The surface at stake is one face of a small bacterial protein, an ABM domain-containing protein, and the sequence used here may be only one domain of it. Helices supply most of this face and strands supply the rest. It is rich in arginine, so much of it carries positive charge, but phenylalanine, leucine, isoleucine and tryptophan lie among the charges, and a pair of aspartates adds a small acidic spot. A binder here meets both charge and grease.

The target sequence is: MILVLGTVRLAPDNLERARAAMDAVISASRAEDGCIAYSYAQDVLDPTIVHVVEKWRDRETLDAHFRTPHLQEWRATWDDIGITDRKLTIFDIDEGSPI

The binder is a nanobody, a single antibody domain that reaches its target mainly through three loops, CDR1, CDR2 and CDR3. Its residues are numbered sequentially along the chain shown, not by an antibody scheme.

The starting binder sequence is: QVQLQESGGGLVQAGGSLRLSCAASRSLDGVIMMNWYRQPPGMQRELVATIYKDGETKYADSVKGRFTISRDRARNTVYLQMNSLKPEDTGVYYCNAEIYEESTNELPDYWGQGTQVTVSS

Co-folded model of the target and the binder:
């Protein structure tokens, strides 16, 4: 499994404006083959931070995600909504265990 | 860090051609994909063309058959050949790269400053 973790910066006022675009990319990404998890979450202590969490079955399904039109449409919105300081990292993981 | 520098924009009459260049400050071998976006006056930025690491290309419907994306790995440069230009192709054109950094496992993306294309009727 592949885990993608990281953050972007987004002014809290812009989060409300971005909600429809975020719904579109998140909903379409969750429907992709090999998407196990796909979420954006605002940090409760620093509302300018949005956490990005993605899980993919394998590298091939993550690479297919990069080719989707809904991701490219999402990327096109970033300048307008003010997404900055994007920092994402890829990890190879196992399924893990419940605690 | 990667810097991207666009060039080749300018004023051209409808039906004319331009070739945009995007020079990268380092090798393109680790790049997942290179994109051209454009921002028409008063409009949102939109995807124009993509070239992937394996050489596959994709185009917006509005430019298919008129625009060609290509790359020169030796020059670390991606090109956008724009033929049969229309006034609606007017806008600022941005080069974008998404890269996998093996040393850090990071997925940075980089943008150029943009180059103006103006198509007069």

Every structure and every binding effect described here is computed; none is measured.

In the starting model, CDR2 deals with the target's Arg67: the binder's Asp54 and Glu56 form salt bridges with it, Tyr52 packs against it, and the Lys58 side chain hydrogen-bonds to its backbone. In CDR3, Glu98 pairs with the target's Arg75 and Arg86, Asp109 also pairs with Arg86, and Leu107 sits against Phe66 and Ile90. From the framework, Arg45 forms a salt bridge with the target's Asp79, while Leu47 and Tyr37 reach Gln72. Each round below makes one mutation in the incumbent, the best design so far.

The first round makes P108T, in CDR3. Pro108 has only slight contact with the target's Arg86. Once P108T is in the sequence, affinity is predicted to be higher, so the mutation is carried forward. Thr108 touches Arg86 as lightly as proline did, and the one gain is next door, where the binder's Asp109 now packs on the target's Trp78. Proline restricts the backbone more than threonine does, so a small shift in the loop may contribute, but the contacts don't settle it.

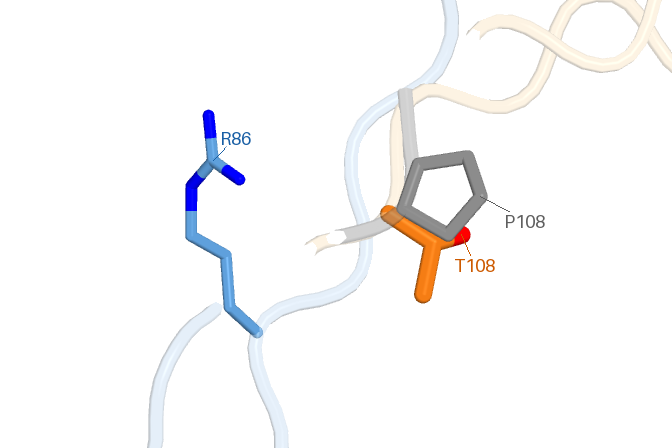
Close-up of P108T, with the old side chain in gray, the new one in orange and the target's Arg86 in blue. Here and below, any dashes link polar atoms that lie close in one sampled model; the text goes by what most predictions agree on, which may be fewer bonds.

The next round makes Y52F, in CDR2, where Tyr52 packs on the target's Arg67. With Y52F, the predicted hold of the binder on the target loosens, and the incumbent keeps its tyrosine. Phe52 still packs on Arg67. Elsewhere, the binder's Asn96 gains a hydrogen bond to Arg75 while Asp109 loses its packing on Trp78. Only a hydroxyl separates the two side chains, and the contacts give no clear reason for the drop.

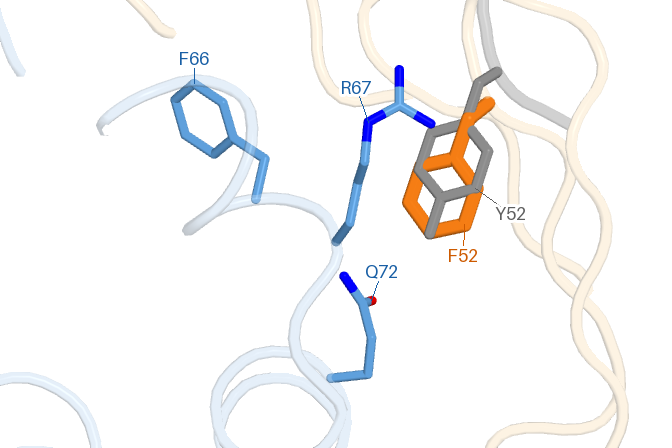
Close-up of Y52F, with the target's Phe66, Arg67 and Gln72.

Now E98L, in CDR3. Glu98 forms salt bridges with two target arginines, Arg75 and Arg86, so the mutation trades a charge for grease. For E98L, the computation has binding improving over the incumbent, and leucine is kept. Leu98 packs on the target's Phe66. Around it, the binder's Asp109 picks up a salt bridge with Arg75, Asn96 hydrogen-bonds to the same arginine, and Met33 packs on it, while Tyr37 gives up its packing there. A likely reason is that a nonpolar side chain suits Phe66, while Asp109 still answers the positive charge.

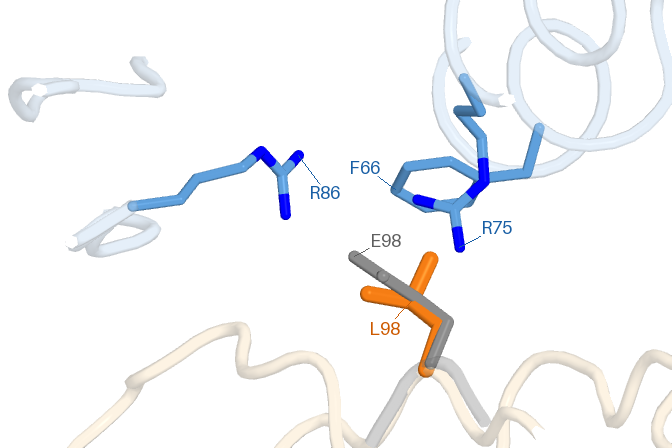
Close-up of E98L, with the target's Phe66, Arg75 and Arg86.

M33F follows, in CDR1. Met33 packs on the target's Gln72 and Arg75. Where M33F is made, this binder's predicted affinity climbs, and phenylalanine joins the incumbent. Phe33 keeps both of those contacts and adds Phe66 and Leu71. Nearby, the binder's Asn35 gains a hydrogen bond to Gln72, the Tyr37 side chain gains one to the backbone of Gln72, and Asp109 packs on Arg86; Gln44 loses its packing on Asp80. The flat aromatic ring probably suits this mixed patch of grease and arginine better than methionine does.

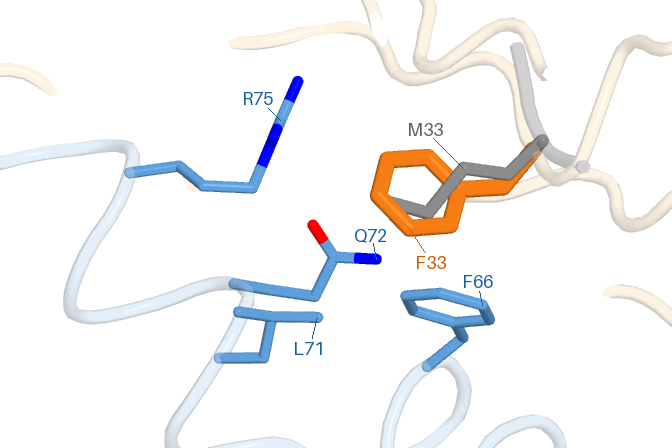
Close-up of M33F, with the target's Phe66, Leu71, Gln72 and Arg75.

The following round makes N35R, also in CDR1, replacing the asparagine that hydrogen-bonds to the target's Gln72. For the N35R variant, predicted binding to the target probably deteriorates, and by a large margin, so Asn35 stays. Arg35 ends up close to the target's Arg75, Phe33 loses its packing on Leu71 and Gln72, and Tyr37 loses its bond to the backbone of Gln72. Two positive charges near each other repel, which is the likeliest cause.

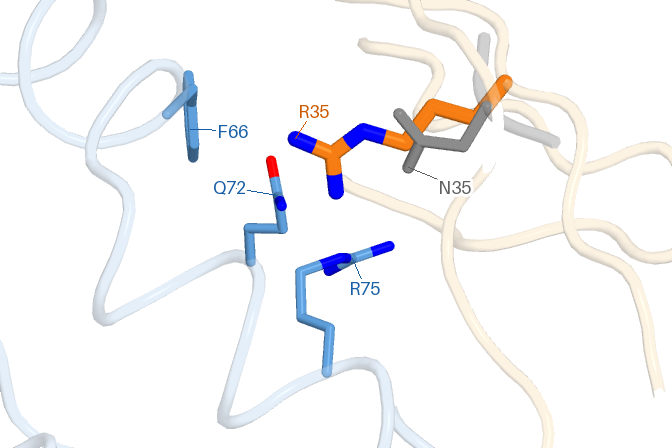
Close-up of N35R, with the target's Phe66, Gln72 and Arg75.

D109E comes next, in CDR3. Asp109 now forms salt bridges with the target's Arg75 and Arg86 and packs on Trp78 and Arg86. Probably, D109E leaves the binder holding the target less tightly, according to the model, and aspartate remains. Glu109 keeps both salt bridges and packs on all three residues, but Phe33 loses Leu71, Tyr37 loses its hydrogen bond to the Gln72 side chain, and Asn96 loses Arg75. The charge is the same, so the extra length of glutamate may be what disturbs the neighbors.

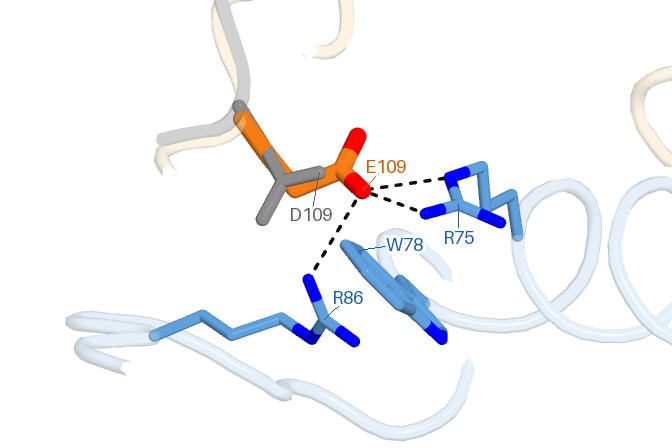
Close-up of D109E, with the target's Arg75, Trp78 and Arg86.

In K58H the change is in CDR2, where the Lys58 side chain hydrogen-bonds to the backbone of the target's Arg67. Once K58H is in the sequence, affinity is predicted to be about the same, and the incumbent stands. His58 makes no lasting contact with the target. The lost hydrogen bond therefore seems to matter little, perhaps because Asp54 and Glu56 still hold Arg67.

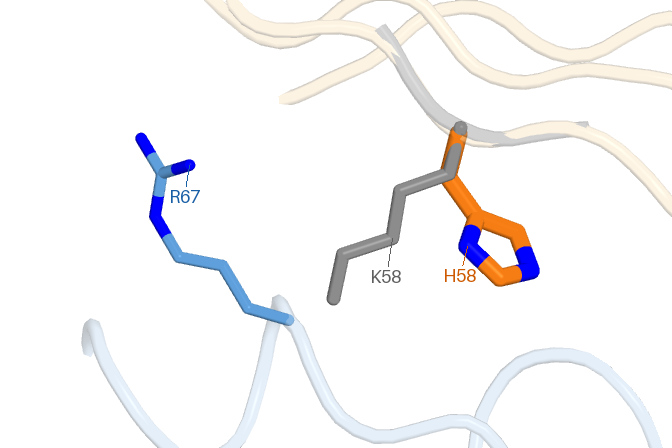
Close-up of K58H, with the target's Arg67.

Position 52 returns with Y52W. In the incumbent, Tyr52 still packs on the target's Arg67. With Y52W, the predicted hold of the binder on the target is essentially unchanged, and tyrosine stays. Trp52 packs on Arg67 too and adds a hydrogen bond to the backbone of Phe66, while Lys58 loses its bond to the backbone of Arg67. One polar contact comes as another goes, which is consistent with a level result.

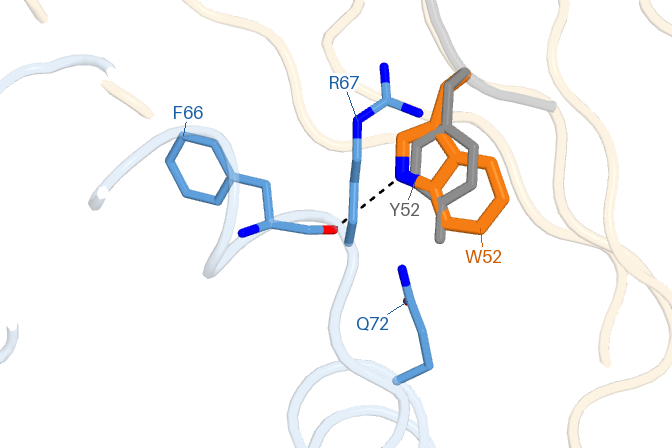
Close-up of Y52W, with the target's Phe66, Arg67 and Gln72.

Y52F is then made again, this time in an incumbent that also carries E98L and M33F. Tyr52 has the same packing on the target's Arg67 as before. For Y52F, predicted binding holds roughly steady against the incumbent, which is left as it was. Phe52 packs on Arg67, and no other contact changes. The earlier loss does not recur, so the effect of the hydroxyl either depends on the surrounding sequence or is too small to pin down.

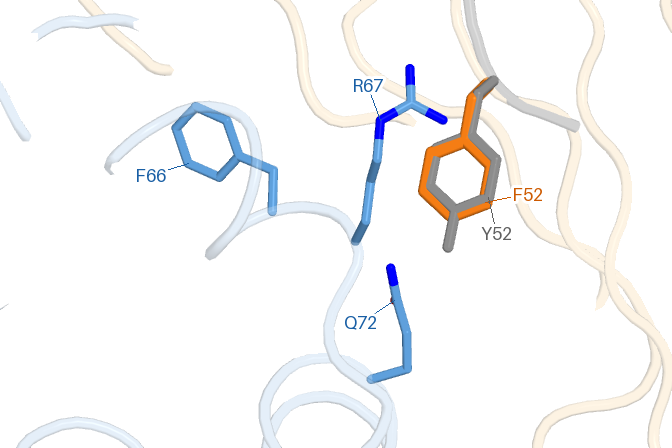
Close-up of Y52F in the later design, with the target's Phe66, Arg67 and Gln72.

F33S tests the CDR1 position that now packs on the target's Phe66, Leu71, Gln72 and Arg75. Where F33S is made, this binder's predicted affinity slips a long way, and phenylalanine stays. Ser33 makes no steady contact with the target. The hydrogen bonds from Asn35 to Gln72 and from Tyr37 to the backbone of Gln72 go as well, as does the packing of Asp109 on Arg86. Serine is small and polar, so it probably cannot replace the nonpolar surface of the ring.

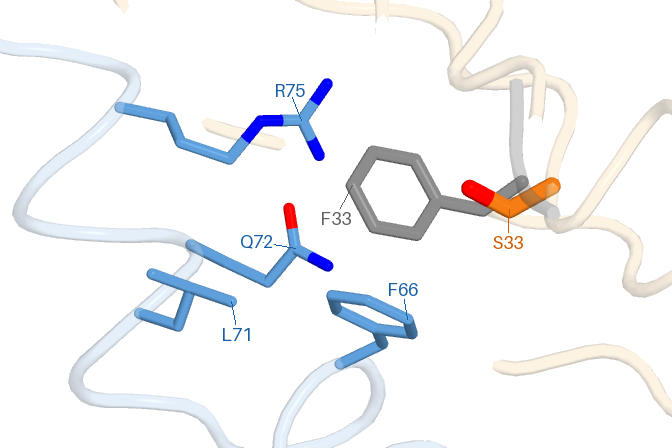
Close-up of F33S, with the target's Phe66, Leu71, Gln72 and Arg75.

N35G removes the side chain that hydrogen-bonds to the target's Gln72. For the N35G variant, predicted binding to the target probably persists, about unchanged, and the incumbent keeps asparagine. Gly35 has no steady contact with the target, and Phe33 no longer packs on Leu71. The hydrogen bond thus looks dispensable, which fits the idea that Arg35 fails through what it brings, not through what it removes.

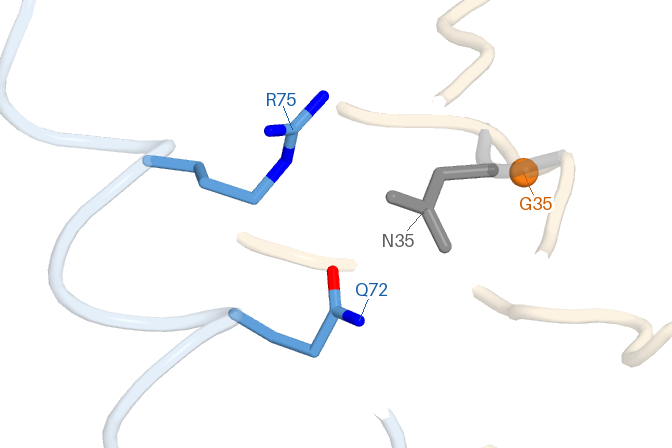
Close-up of N35G, with the target's Gln72 and Arg75.

N96V, in CDR3, replaces an asparagine that hydrogen-bonds to the target's Arg75. Probably, N96V leaves the binder holding the target about as tightly as before, by the model's estimate, and Asn96 stays. Val96 has only marginal contact with Arg75. Tyr37 loses its hydrogen bonds to Gln72 and Phe33 its packing on Leu71, while Gln44 regains Asp80. On contacts alone a loss might be expected, so they do not explain the result.

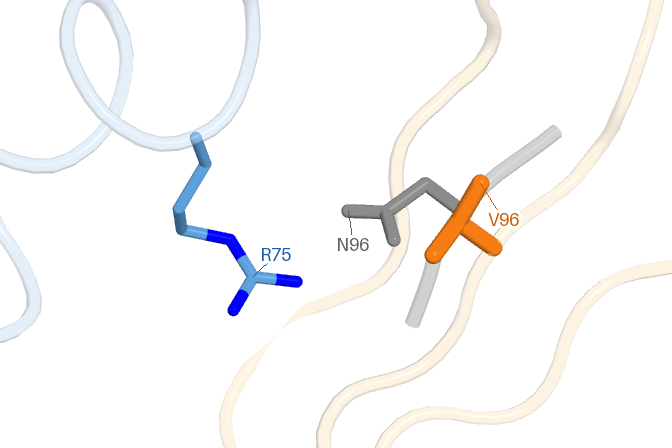
Close-up of N96V, with the target's Arg75.

D109Q takes the charge from the CDR3 residue that pairs with the target's Arg75 and Arg86 and packs on Trp78 and Arg86. Once D109Q is in the sequence, affinity is predicted to be far lower, and aspartate stays. The model does not place this variant reliably, so its contacts cannot be read. Glutamine is polar but neutral and cannot form a salt bridge with either arginine, which is the probable reason.

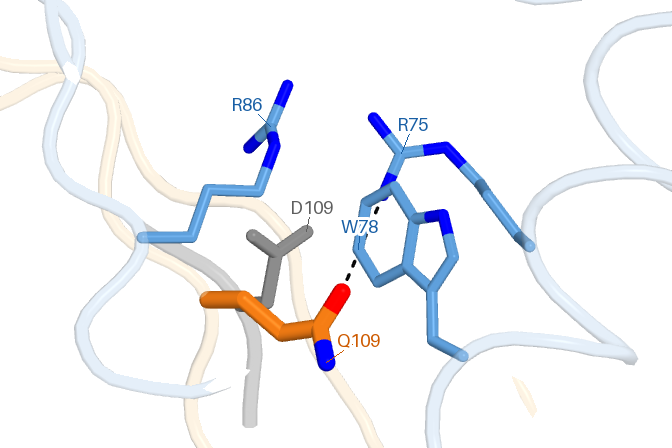
Close-up of D109Q, with the target's Arg75, Trp78 and Arg86.

V31L is in CDR1, at a residue with no steady contact with the target. With V31L, the predicted hold of the binder on the target is about unchanged, and valine stays. Leu31 finds no lasting contact either, as one nonpolar side chain replaces another away from the interface.

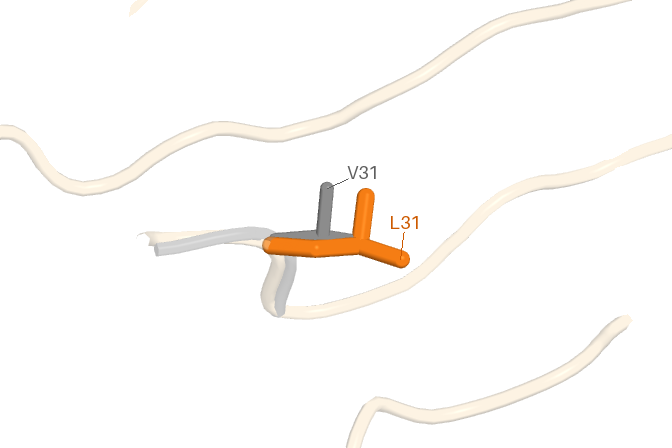
Close-up of V31L, where no target residue is close enough to be drawn.

Y100L is in CDR3, where Tyr100 packs on the target's Ile90. For Y100L, predicted binding is about level with the incumbent, which keeps its tyrosine. Leu100 also packs on Ile90, and nonpolar contact is probably all this spot requires.

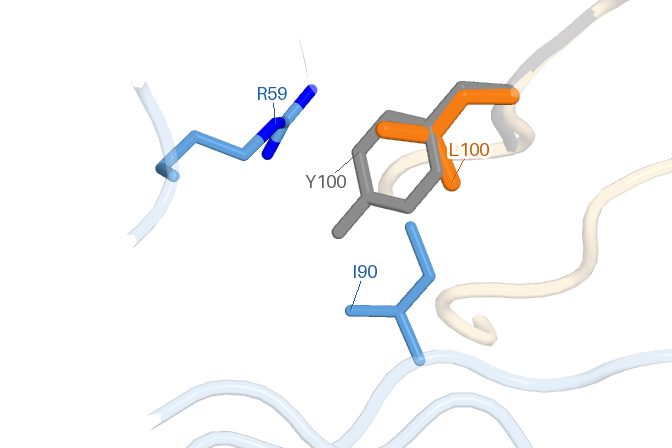
Close-up of Y100L, with the target's Arg59 and Ile90.

D109W puts a large aromatic ring where Asp109 pairs with the target's Arg75 and Arg86. Where D109W is made, this binder's predicted affinity slips severely, and aspartate stays. Trp109 packs on Arg75, Trp78 and Arg86, and Leu107 gains a backbone hydrogen bond to Arg86, but Phe33 loses its packing on Arg75 and Asn96 its hydrogen bond there. Packing without negative charge apparently does not make up for the lost salt bridges.

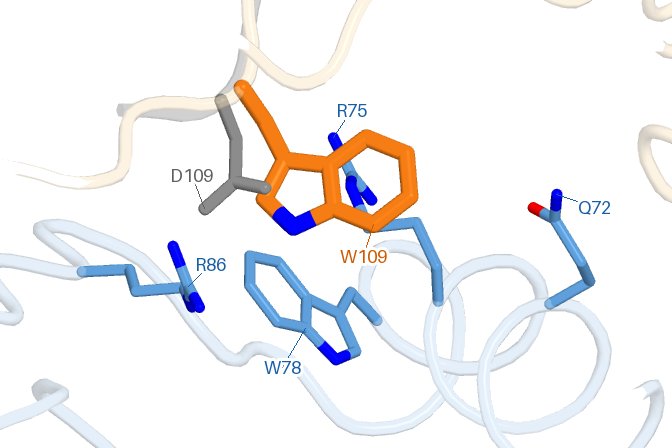
Close-up of D109W, with the target's Gln72, Arg75, Trp78 and Arg86.

The best design overall is therefore the start plus P108T+E98L+M33F, and its predicted binding is far better than that of the start.

The final binder sequence is: QVQLQESGGGLVQAGGSLRLSCAASRSLDGVIFMNWYRQPPGMQRELVATIYKDGETKYADSVKGRFTISRDRARNTVYLQMNSLKPEDTGVYYCNALIYEESTNELTDYWGQGTQVTVSS

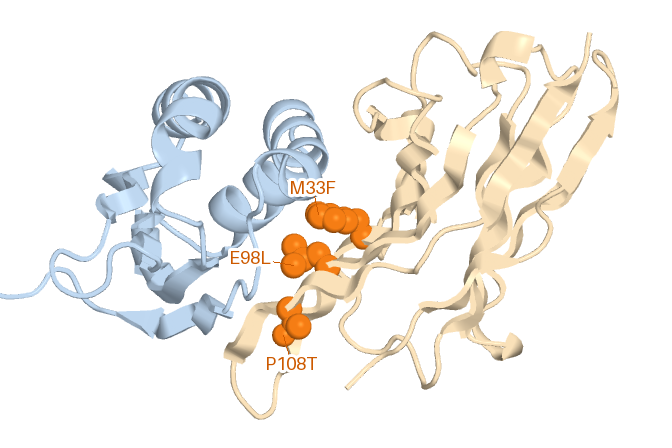
The whole final complex, with the target in pale blue, the binder in pale orange and the side chains that differ from the start as orange spheres.

Taken together, the predictions favor a binder that gives this target one well-placed negative charge and a greasy, aromatic center. Position 109 carries the charge. Aspartate, between Arg75 and Arg86, does best there; glutamate is weaker despite the same charge, and neutral glutamine and tryptophan are much worse. Position 33 carries the center, where phenylalanine is favored over methionine and serine costs a great deal. Position 98, beside Phe66, favors leucine over glutamate, so more negative charge near the arginines is not automatically better.

Other positions are more forgiving. Position 35 accepts asparagine or glycine, but the predictions advise against arginine so close to Arg75. Position 52 takes tyrosine or tryptophan equally well; phenylalanine looks weaker in the earlier design and level in the later one, and nothing but aromatics is tried. Position 100 accepts tyrosine or leucine against Ile90, and positions 31, 58 and 96 each tolerate the one replacement made. Threonine is favored over proline at 108, for reasons the contacts leave open. Asp54, Glu56, Arg45, Leu47 and Leu107 also touch the target in the final model, but none is mutated, so their importance remains an assumption.